User: The target is a DUF4279 domain-containing protein from Streptomyces: MSTSLVVSGQEVDSASLLAELRLAGSDDFSSAKGVDVCSGPGWATLSVDERHSASADEQAAELVALLTPRRPALDALRKAGRSVKVDVAGVAESGSKLALSPGVLAGLAELGLPVTFTTVRASGEDEEDPLAWLG

The starting antibody Fv, numbered sequentially along each chain, is: VH: QVQLVQSGAEVKKPGASVKVSCKASGYTFTSYVMHWVRQAPGQGLEWMGYIWPSNGYAKYAQNFQDRVTMTRDTSISTAYMELSRLRSDDTAVYYCARDTDELYPTFLAYWGQGTTVTVSS VL: DIVMSQSPSSLSASVGDRVTITCKSSQSRTYGSMGKRLLAWYQQKPGKSPKLLIYWATIRASGVPDRFSGSGSGTDFTLTISSLQPEDFATYYCQQAGEELTFGQGTKLEIK

In silico complex, binder last:
């Protein structure tokens, strides 16, 4: 499970994201276990996963704490035409729960960060089909 | 259903340019990145770059940076790739391919049929 | 630049065999334990366009039979065909994403 700030649009990469958020050269954050930056074609992410914070709520709280003093940087990204949001990603199993506290929800709303939930079903040996018992 | 239909085969001389078209249908053209990938005869796949159709922003692979131009015409849902100063080793099949995901454009779910470009003296 | 190395370059196998193909990247392509693994697998038959099989390292694309599975993390990734069928003879490519997309050199799978 990981919770990510996702920035997408033109000329976005991990180095530019770190620079705009004033995180370039922040060794402790970027070297912390379970905290990663990643980029692909036209997107970059700053992610917190279960190695750093066990729950989606704790992961999102960490992002809110990091981003609250950096709201002007988020606004600048949006003004430059970039999409900025939070994505909560994990393996979906029947009966599993993802919970966000009122404080985290308020923090995300204050930062103007919409949230997506990405459920992933593994197709490999590591996971069984959660619907197999129905069949 | 998503469909990508490319222009027909081309035969060119060294030093010329080629412009390949890719007409998209079955989805909102401006919502997904379009990639270009080529494959020389008997060789593997080589990524050339992508374009965001919504605003025309393109990023090119380093090896093609000074020779490739990617454009689009949103009124006819068509992407274009132009490769200039052709050499014999540019002989390949050229593919357009649409990305899987609006949020994380990373993987190539839908491919055109390919356009064969032959460069010979 | 991230370099992708596939192994083996070619493979002969019989219908019904379990086949594994490996892909190694020069840098880690994994974010979190079940998060974003920036790797895909493609199948290409002679004269045809590539077809996406597996993305995010483990997720089967729509219409891909469940005998195909992906696994791995970090720098090491595997495509497995659990029971080889006649239509599976093809060339297989892995692909990573970062600033640029990079493909492995391919693995040709042939019928014995």
């Amino acid at each position: 499970m990981s919770t990510s700030l996702v920035v997408s649009g033109q000329e976005v990469d991990s180095a530019s994201l770190l620079a705009e958020l004033r995180l370039a050269g922040s060794d402790d954050f970027s070297s912390a276990k379970g905290v990663d930056v990643c980029s692909g074609p036209g997107w970059a992410t700053l992610s917190v996963d279960e190695r750093h914070s066990a729950s989606a709520d704790e992961q999102a709280a960490e992002l809110v704490a990091l981003l609250t003093p950096r709201r002007p940087a988020l606004d600048a990204l949006r003004k430059a035409g970039r999409s900025v949001k939070v994505d909560v990603a994990g393996v979906a199993e029947s009966g599993s729960k993802l919970a966000l506290s009122p404080g985290v929800l308020a923090g995300l709303a204050e930062l103007g960060l919409p949230v997506t939930f990405t459920t992933v079903r593994a197709s490999g040996e590591d996971e069984e089909d959660p619907l197999a018992w129905l069949g | 259903q998503v469909q990508l239909v490319q222009s027909g085969a081309e035969v060119k001389k060294p030093g010329a340019s080629v412009k390949v078209s890719c007409k998209a249908s079955g989805y909102t053209f401006t919502s997904y990145v379009m990639h270009w990938v080529r494959q020389a005869p008997g060789q593997g796949l080589e990524w050339m770059g992508y374009i965001w159709p919504s605003n025309g922003y393109a990023k090119y692979a380093q090896n093609f940076q000074d020779r490739v131009t990617m454009t689009r015409d949103t009124s006819i849902s068509t992407a274009y790739m132009e490769l200039s100063r052709l050499r014999s080793d540019d002989t390949a099949v050229y593919y357009c391919a649409r990305d899987t995901d609006e949020l994380y454009p990373t993987f190539l779910a839908y491919w055109g049929q390919g356009t064969t470009v032959t460069v010979s003296s | 630049d991230i370099v992708m190395s596939q192994s083996p370059s070619s493979l002969s196998a019989s219908v019904g065999d379990r086949v594994t193909i490996t892909c190694k990247s020069s840098q880690s392509r994994t974010y979190g334990s079940m998060g974003k693994r920036l790797l895909a697998w493609y199948q290409q038959k002679p004269g045809k366009s590539p077809k996406l099989l597996i993305y995010w390292a483990t997720i089967r694309a729509s219409g891909v039979p469940d005998r195909f599975s992906g696994s791995g993390s970090g720098t090491d990734f595997t495509l497995t065909i659990s029971s080889l069928q006649p239509e599976d003879f093809a060339t297989y490519y892995c692909q990573q994403a970062g600033e640029e997309l990079t493909f492995g050199q391919g693995t040709k799978l042939e019928i014995k």

Expert: All structures and changes in binding discussed here are predictions, not measurements.

User: What does heavy Leu103Phe + light Ser33Gly do?

Expert: Heavy Leu103 rests against target Lys85 and Asp87, while light Ser33 grazes target Met1, Asp49 and Glu50. Predicted binding is about unchanged, so the starting design remains the baseline. The variant cannot be placed reliably, leaving its contacts unknown.

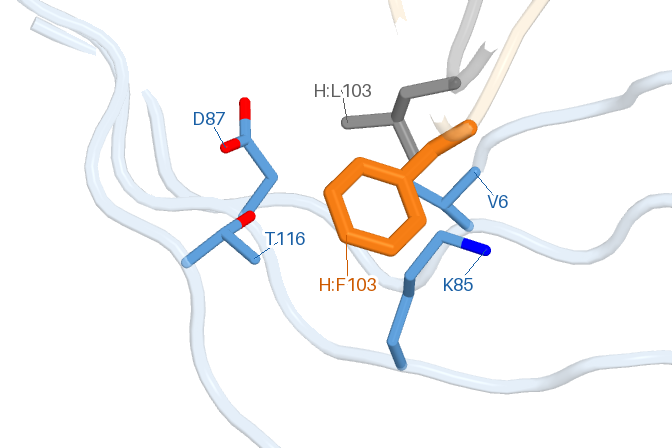
Heavy Leu103Phe near target Lys85 and Asp87, with the old side chain gray, the new one orange and target residues blue. The close-ups each come from a single predicted structure, whose polar contacts are dashed; the text counts only contacts that most of the models share.

User: And heavy Tyr104Asn + light Glu99His?

Expert: Heavy Tyr104 contacts target Val6 and Trp43 and hydrogen-bonds to Asp87; light Glu99 sits near the similarly charged target Asp13. The pair is predicted to diminish binding. No dependable pose emerges, but losing the aromatic ring may outweigh any relief from repulsion.

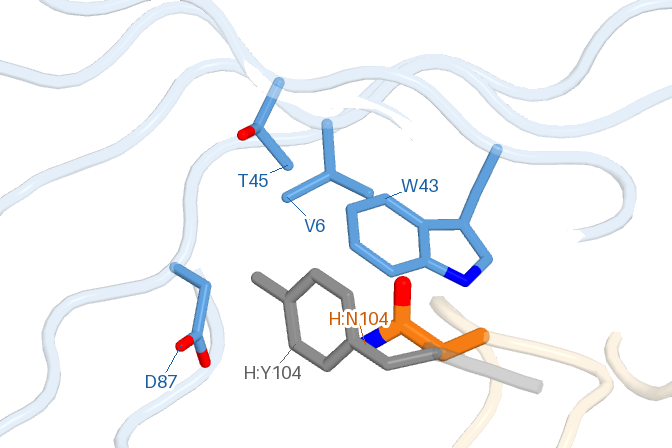
Heavy Tyr104Asn with target Val6, Trp43 and Asp87.

User: What about light Leu38Met + light Arg60Gln?

Expert: Light Leu38 lies against target Cys38 and Trp43, and light Arg60 hydrogen-bonds with target Ser123. This variant is predicted to diminish binding. Its placement is uncertain, so disruption at either site could be responsible.

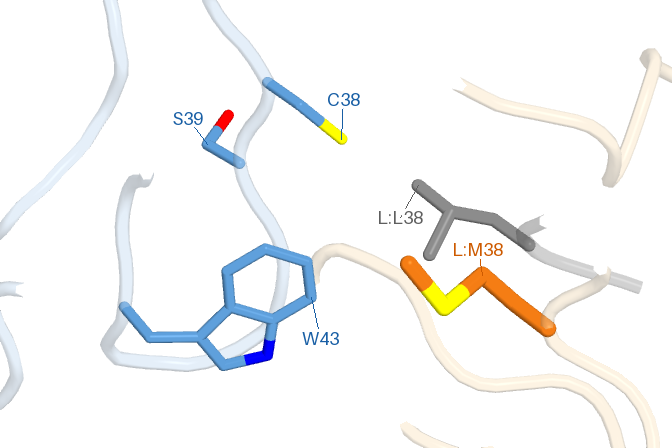
Light Leu38Met beside target Cys38, Ser39 and Trp43.

User: How does light Met34Arg + light Ala97Ser fare?

Expert: Light Met34 only brushes target Met1, as light Ala97 does target Ser39 and Pro41. Replacing them is predicted to diminish binding, with no trustworthy structure to explain why.

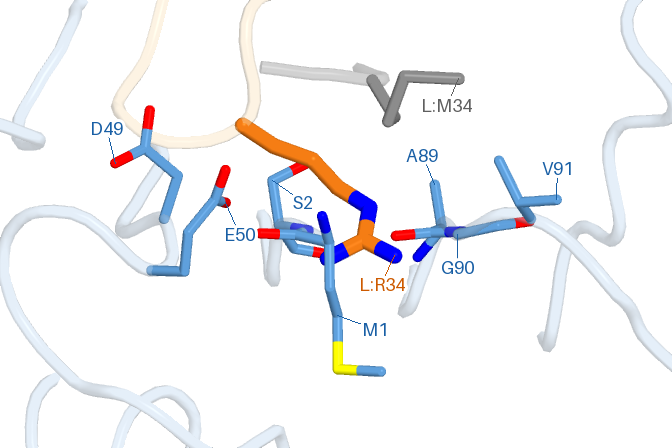
Light Met34Arg, laid onto the earlier pose, near target Met1, Asp49 and Glu50.

User: What happens with light Tyr31Phe + light Gly32His?

Expert: Light Tyr31 contacts target Val37 and Cys38, while light Gly32 skims target Asp36, Asp49 and Arg51. Together the mutations are predicted to boost binding, and both enter the baseline. The antibody shifts, with light Phe31 against target Cys38 and light His32 just reaching target Asp36. These sparse contacts do not explain the gain.

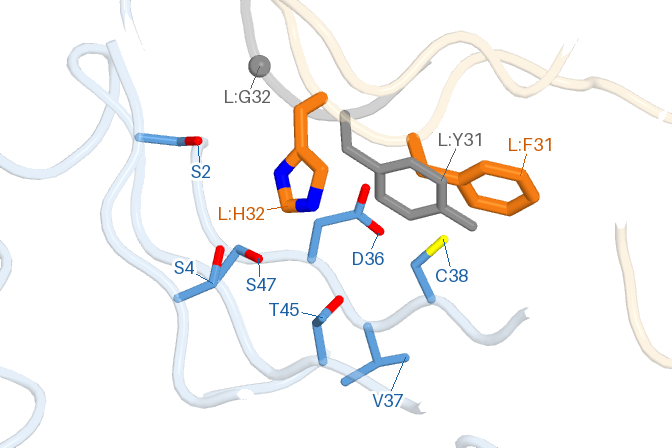
Light Tyr31Phe + light Gly32His near target Asp36, Val37 and Cys38.

User: And light Phe31Leu + light Thr58Asp?

Expert: Light Phe31 leans on target Cys38, and the backbone of light Thr58 hydrogen-bonds to target Ser123. The combination is predicted to diminish binding and is dropped. With no reliable pose, the lost ring and the added charge are both possible causes.

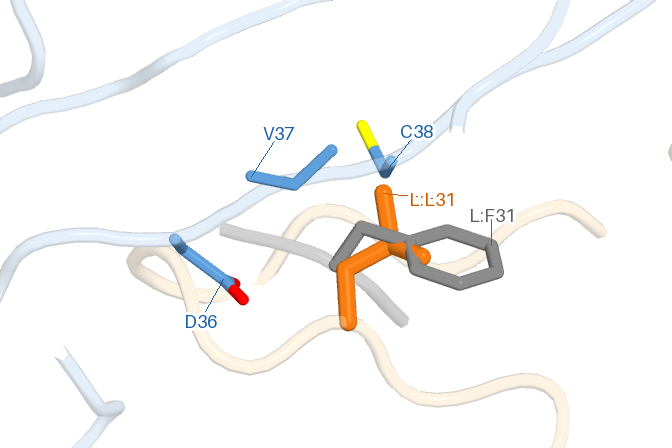
Light Phe31Leu beside target Asp36, Val37 and Cys38.

User: What about light His32Ser + light Ser33His?

Expert: Light His32 and Ser33 make only glancing contact with target Asp36 and Asp49, respectively. This variant is predicted to boost binding and becomes the baseline. In a shifted pose, light Ser32 hydrogen-bonds to target Asp36 and Ser47. Light His33 lies along target Asp49, Glu50 and Arg51, hydrogen-bonding to both acidic residues. This polar network plausibly outweighs a lost contact between heavy Tyr104 and target Thr45.

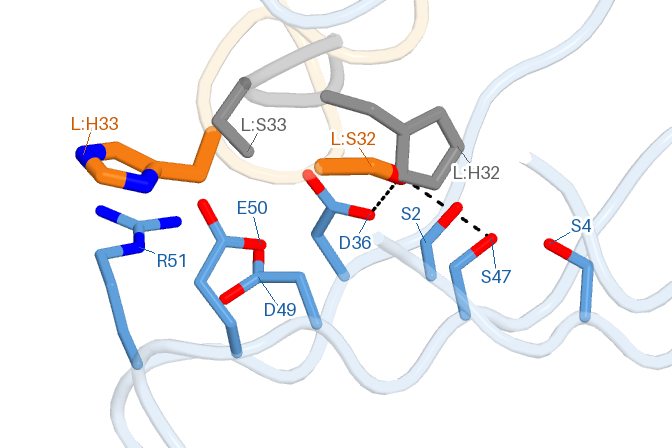
Light His32Ser + light Ser33His among target Asp36, Ser47, Asp49, Glu50 and Arg51.

User: What does light Arg37Asp + light Glu99Asp do?

Expert: Light Arg37 has no consistent target contact; light Glu99 touches target Asp13 and hydrogen-bonds to Ser39. The pair is predicted to boost binding and is carried forward. Light Asp99 stays near target Asp13 but adds hydrogen bonds to Ser14 and Ser39. As the pose moves, light Phe31 gains target Trp43 and Thr45, and heavy Val33 gains target Pro41, although light Ser32 and His33 lose some hydrogen bonds. The shorter acid may fit better, but neither mutation can be credited alone.

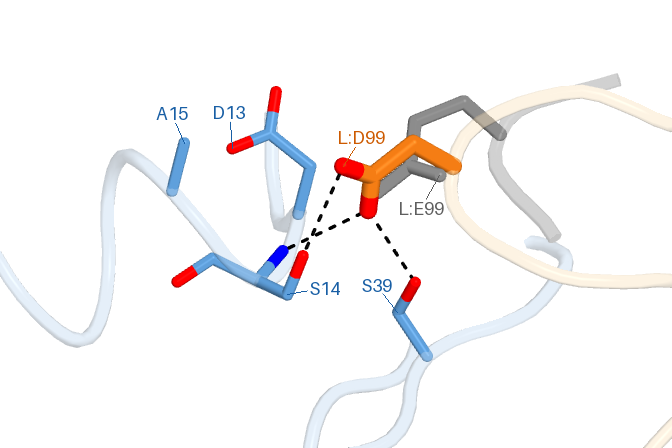
Light Glu99Asp with target Asp13, Ser14 and Ser39.

User: And light Ser32His by itself?

Expert: Light Ser32 now hydrogen-bonds to target Asp49. Restoring histidine is predicted to boost binding, giving a new baseline. It settles against target Asp36 and Arg51 and hydrogen-bonds to the latter, so a larger polar side chain seems to suit this pose. The earlier gain with serine may owe more to light His33, though the surroundings differ.

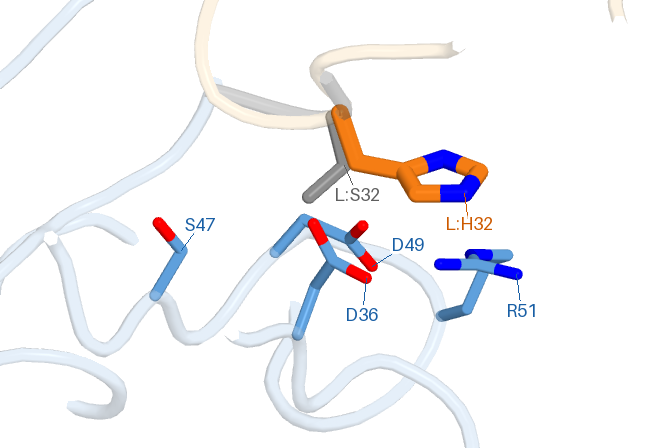
Light Ser32His near target Asp36, Asp49 and Arg51.

User: How about heavy Val33Phe + light Met34Tyr?

Expert: Heavy Val33 meets target Pro41, and light Met34 rests on target Thr118 and Val120. These mutations are predicted to diminish binding. Heavy Phe33 covers target Pro41 and Gly42, but light Tyr34 only grazes methionine's partners. Heavy Tyr50 and Trp52 lose their contacts with target Gly42, and heavy Tyr104 its hydrogen bond to target Asp87, suggesting that the added bulk disturbs the fit.

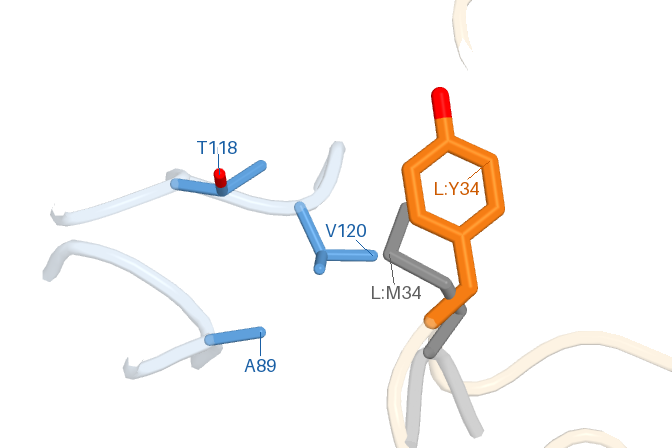
Light Met34Tyr beside target Ala89, Thr118 and Val120.

User: What happens with heavy Tyr57Trp + heavy Tyr104Ile?

Expert: Heavy Tyr57 lies against target Gln10 and Glu11; heavy Tyr104 contacts target Val6 and Trp43 and hydrogen-bonds to Asp87. The variant is predicted to diminish binding sharply. Heavy Trp57 keeps the same partners, while heavy Ile104 meets target Trp43, Leu131 and Leu134 in an altered pose. Heavy His35 and light His33 also lose contacts. The changes around heavy position 104 look the likelier cause.

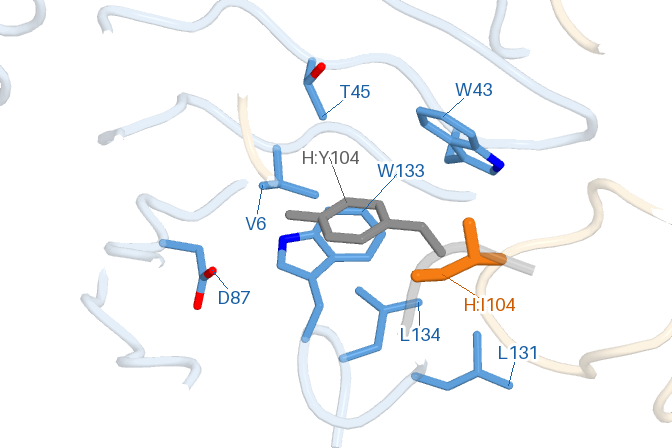
Heavy Tyr104Ile with target Val6, Trp43, Asp87, Leu131 and Leu134.

User: And heavy Tyr57Trp + light Met34Tyr?

Expert: In the baseline, heavy Tyr57 touches target Gln10 and Glu11, and light Met34 touches target Thr118 and Val120. This pairing is predicted to diminish binding. Tryptophan retains both partners, but light Tyr34 scarcely reaches target Val120. Despite gains elsewhere, several heavy-chain contacts with target Pro41 and Gly42 disappear. Both variants containing light Tyr34 fare worse, hinting that its rigid ring fits less well than flexible methionine.

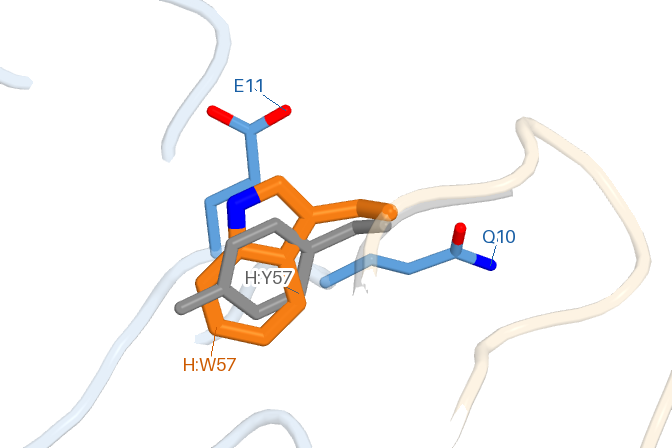
Heavy Tyr57Trp near target Gln10 and Glu11, with the old binder laid onto the new pose.

User: What does heavy Tyr104Ile do alone?

Expert: Heavy Tyr104 spans target Val6, Trp43 and Asp87. This single mutation is predicted to diminish binding greatly. Isoleucine makes only faint contact with target Trp43 and has no hydroxyl to offer Asp87. The site probably needs tyrosine's reach, broad ring and polar tip, which also fits the result for the asparagine variant.

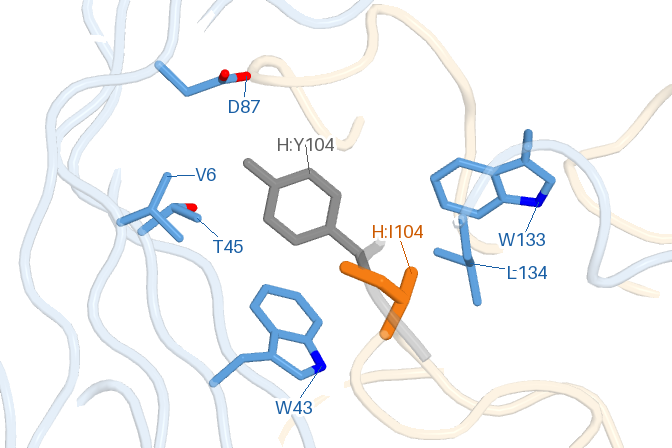
Heavy Tyr104Ile beside target Val6, Trp43 and Asp87.

User: What about heavy Tyr57Trp + light Thr58Asp?

Expert: Heavy Tyr57 contacts target Gln10 and Glu11, while light Thr58 now just skims target Ser123 and Gly124. Binding is predicted to stay about level, so the baseline stands. Heavy Trp57 adds target Gly9 and Gly42, and light Asp58 has no stable partner. Tryptophan seems tolerated, although opposing effects could cancel.

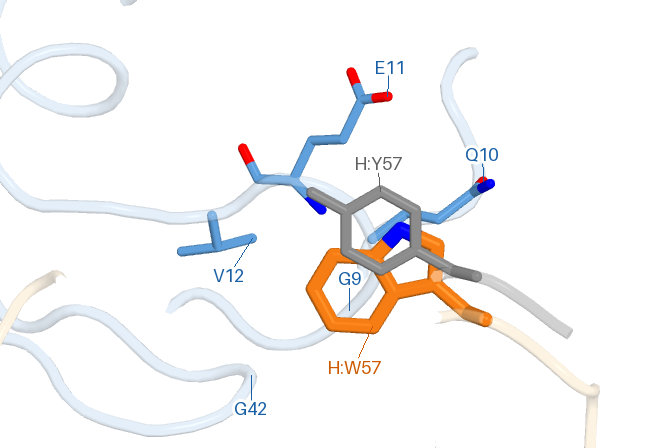
Heavy Tyr57Trp with target Gly9, Gln10, Glu11 and Gly42.

User: And heavy Trp52Met + light Ala97Ser?

Expert: Heavy Trp52 sits against target Gly42, and light Ala97 brushes target Ser39. Predicted binding hardly changes, and neither mutation is kept. The pose shifts, bringing heavy Met52 onto target Gly9, while light Ser97 grazes target Ser39, Gly40 and Pro41. Heavy Tyr104 loses its hydrogen bond to target Asp87, suggesting that its ring may matter more than that bond.

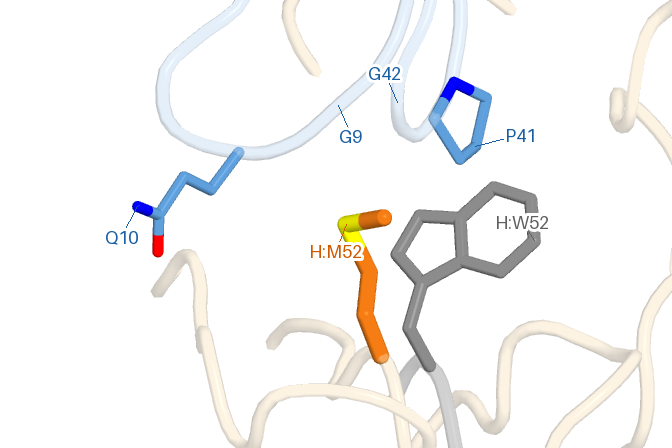
Heavy Trp52Met near target Gly9, Pro41 and Gly42.

User: Which design is best overall?

Expert: It carries light Tyr31Phe + Gly32His + Ser33His + Arg37Asp + Glu99Asp. Together these are predicted to boost binding far above the start, with a confidently modelled interface.

Its sequence is: VH: QVQLVQSGAEVKKPGASVKVSCKASGYTFTSYVMHWVRQAPGQGLEWMGYIWPSNGYAKYAQNFQDRVTMTRDTSISTAYMELSRLRSDDTAVYYCARDTDELYPTFLAYWGQGTTVTVSS VL: DIVMSQSPSSLSASVGDRVTITCKSSQSRTFHHMGKDLLAWYQQKPGKSPKLLIYWATIRASGVPDRFSGSGSGTDFTLTISSLQPEDFATYYCQQAGDELTFGQGTKLEIK

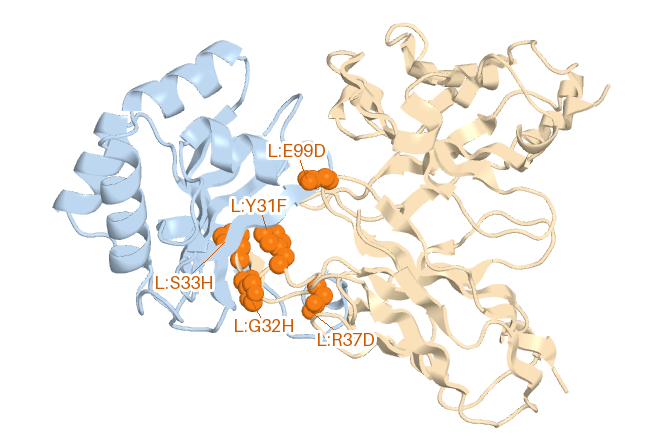
The whole final complex, with the target pale blue, the binder pale orange and side chains that differ from the start as orange spheres.

User: What does this target want from a binder?

Expert: The predictions favor aromatic and nonpolar side chains around target Trp43: above all heavy Tyr104, joined by heavy Pro105 and light Phe31 and Leu38. Next to these, heavy Val33, His35, Tyr50 and Trp52 and light Leu101 enclose target Pro41 and Gly42.

They also favor polar rings at light positions 32 and 33. In the best design, light His32 engages target Asp36 and Arg51, while light His33 has moved to hydrogen-bond with target Ser2, Ser4 and Asp87. A short hydrogen-bond acceptor at light position 99 appears to suit target Ser14 and Ser39. Among the gains, only light His32 is isolated by a single mutation.

Heavy positions 52 and 57 look more permissive. The predictions argue most strongly against removing the ring at heavy position 104 and, from paired mutations only, against bulky aromatics at light position 34 or heavy position 33.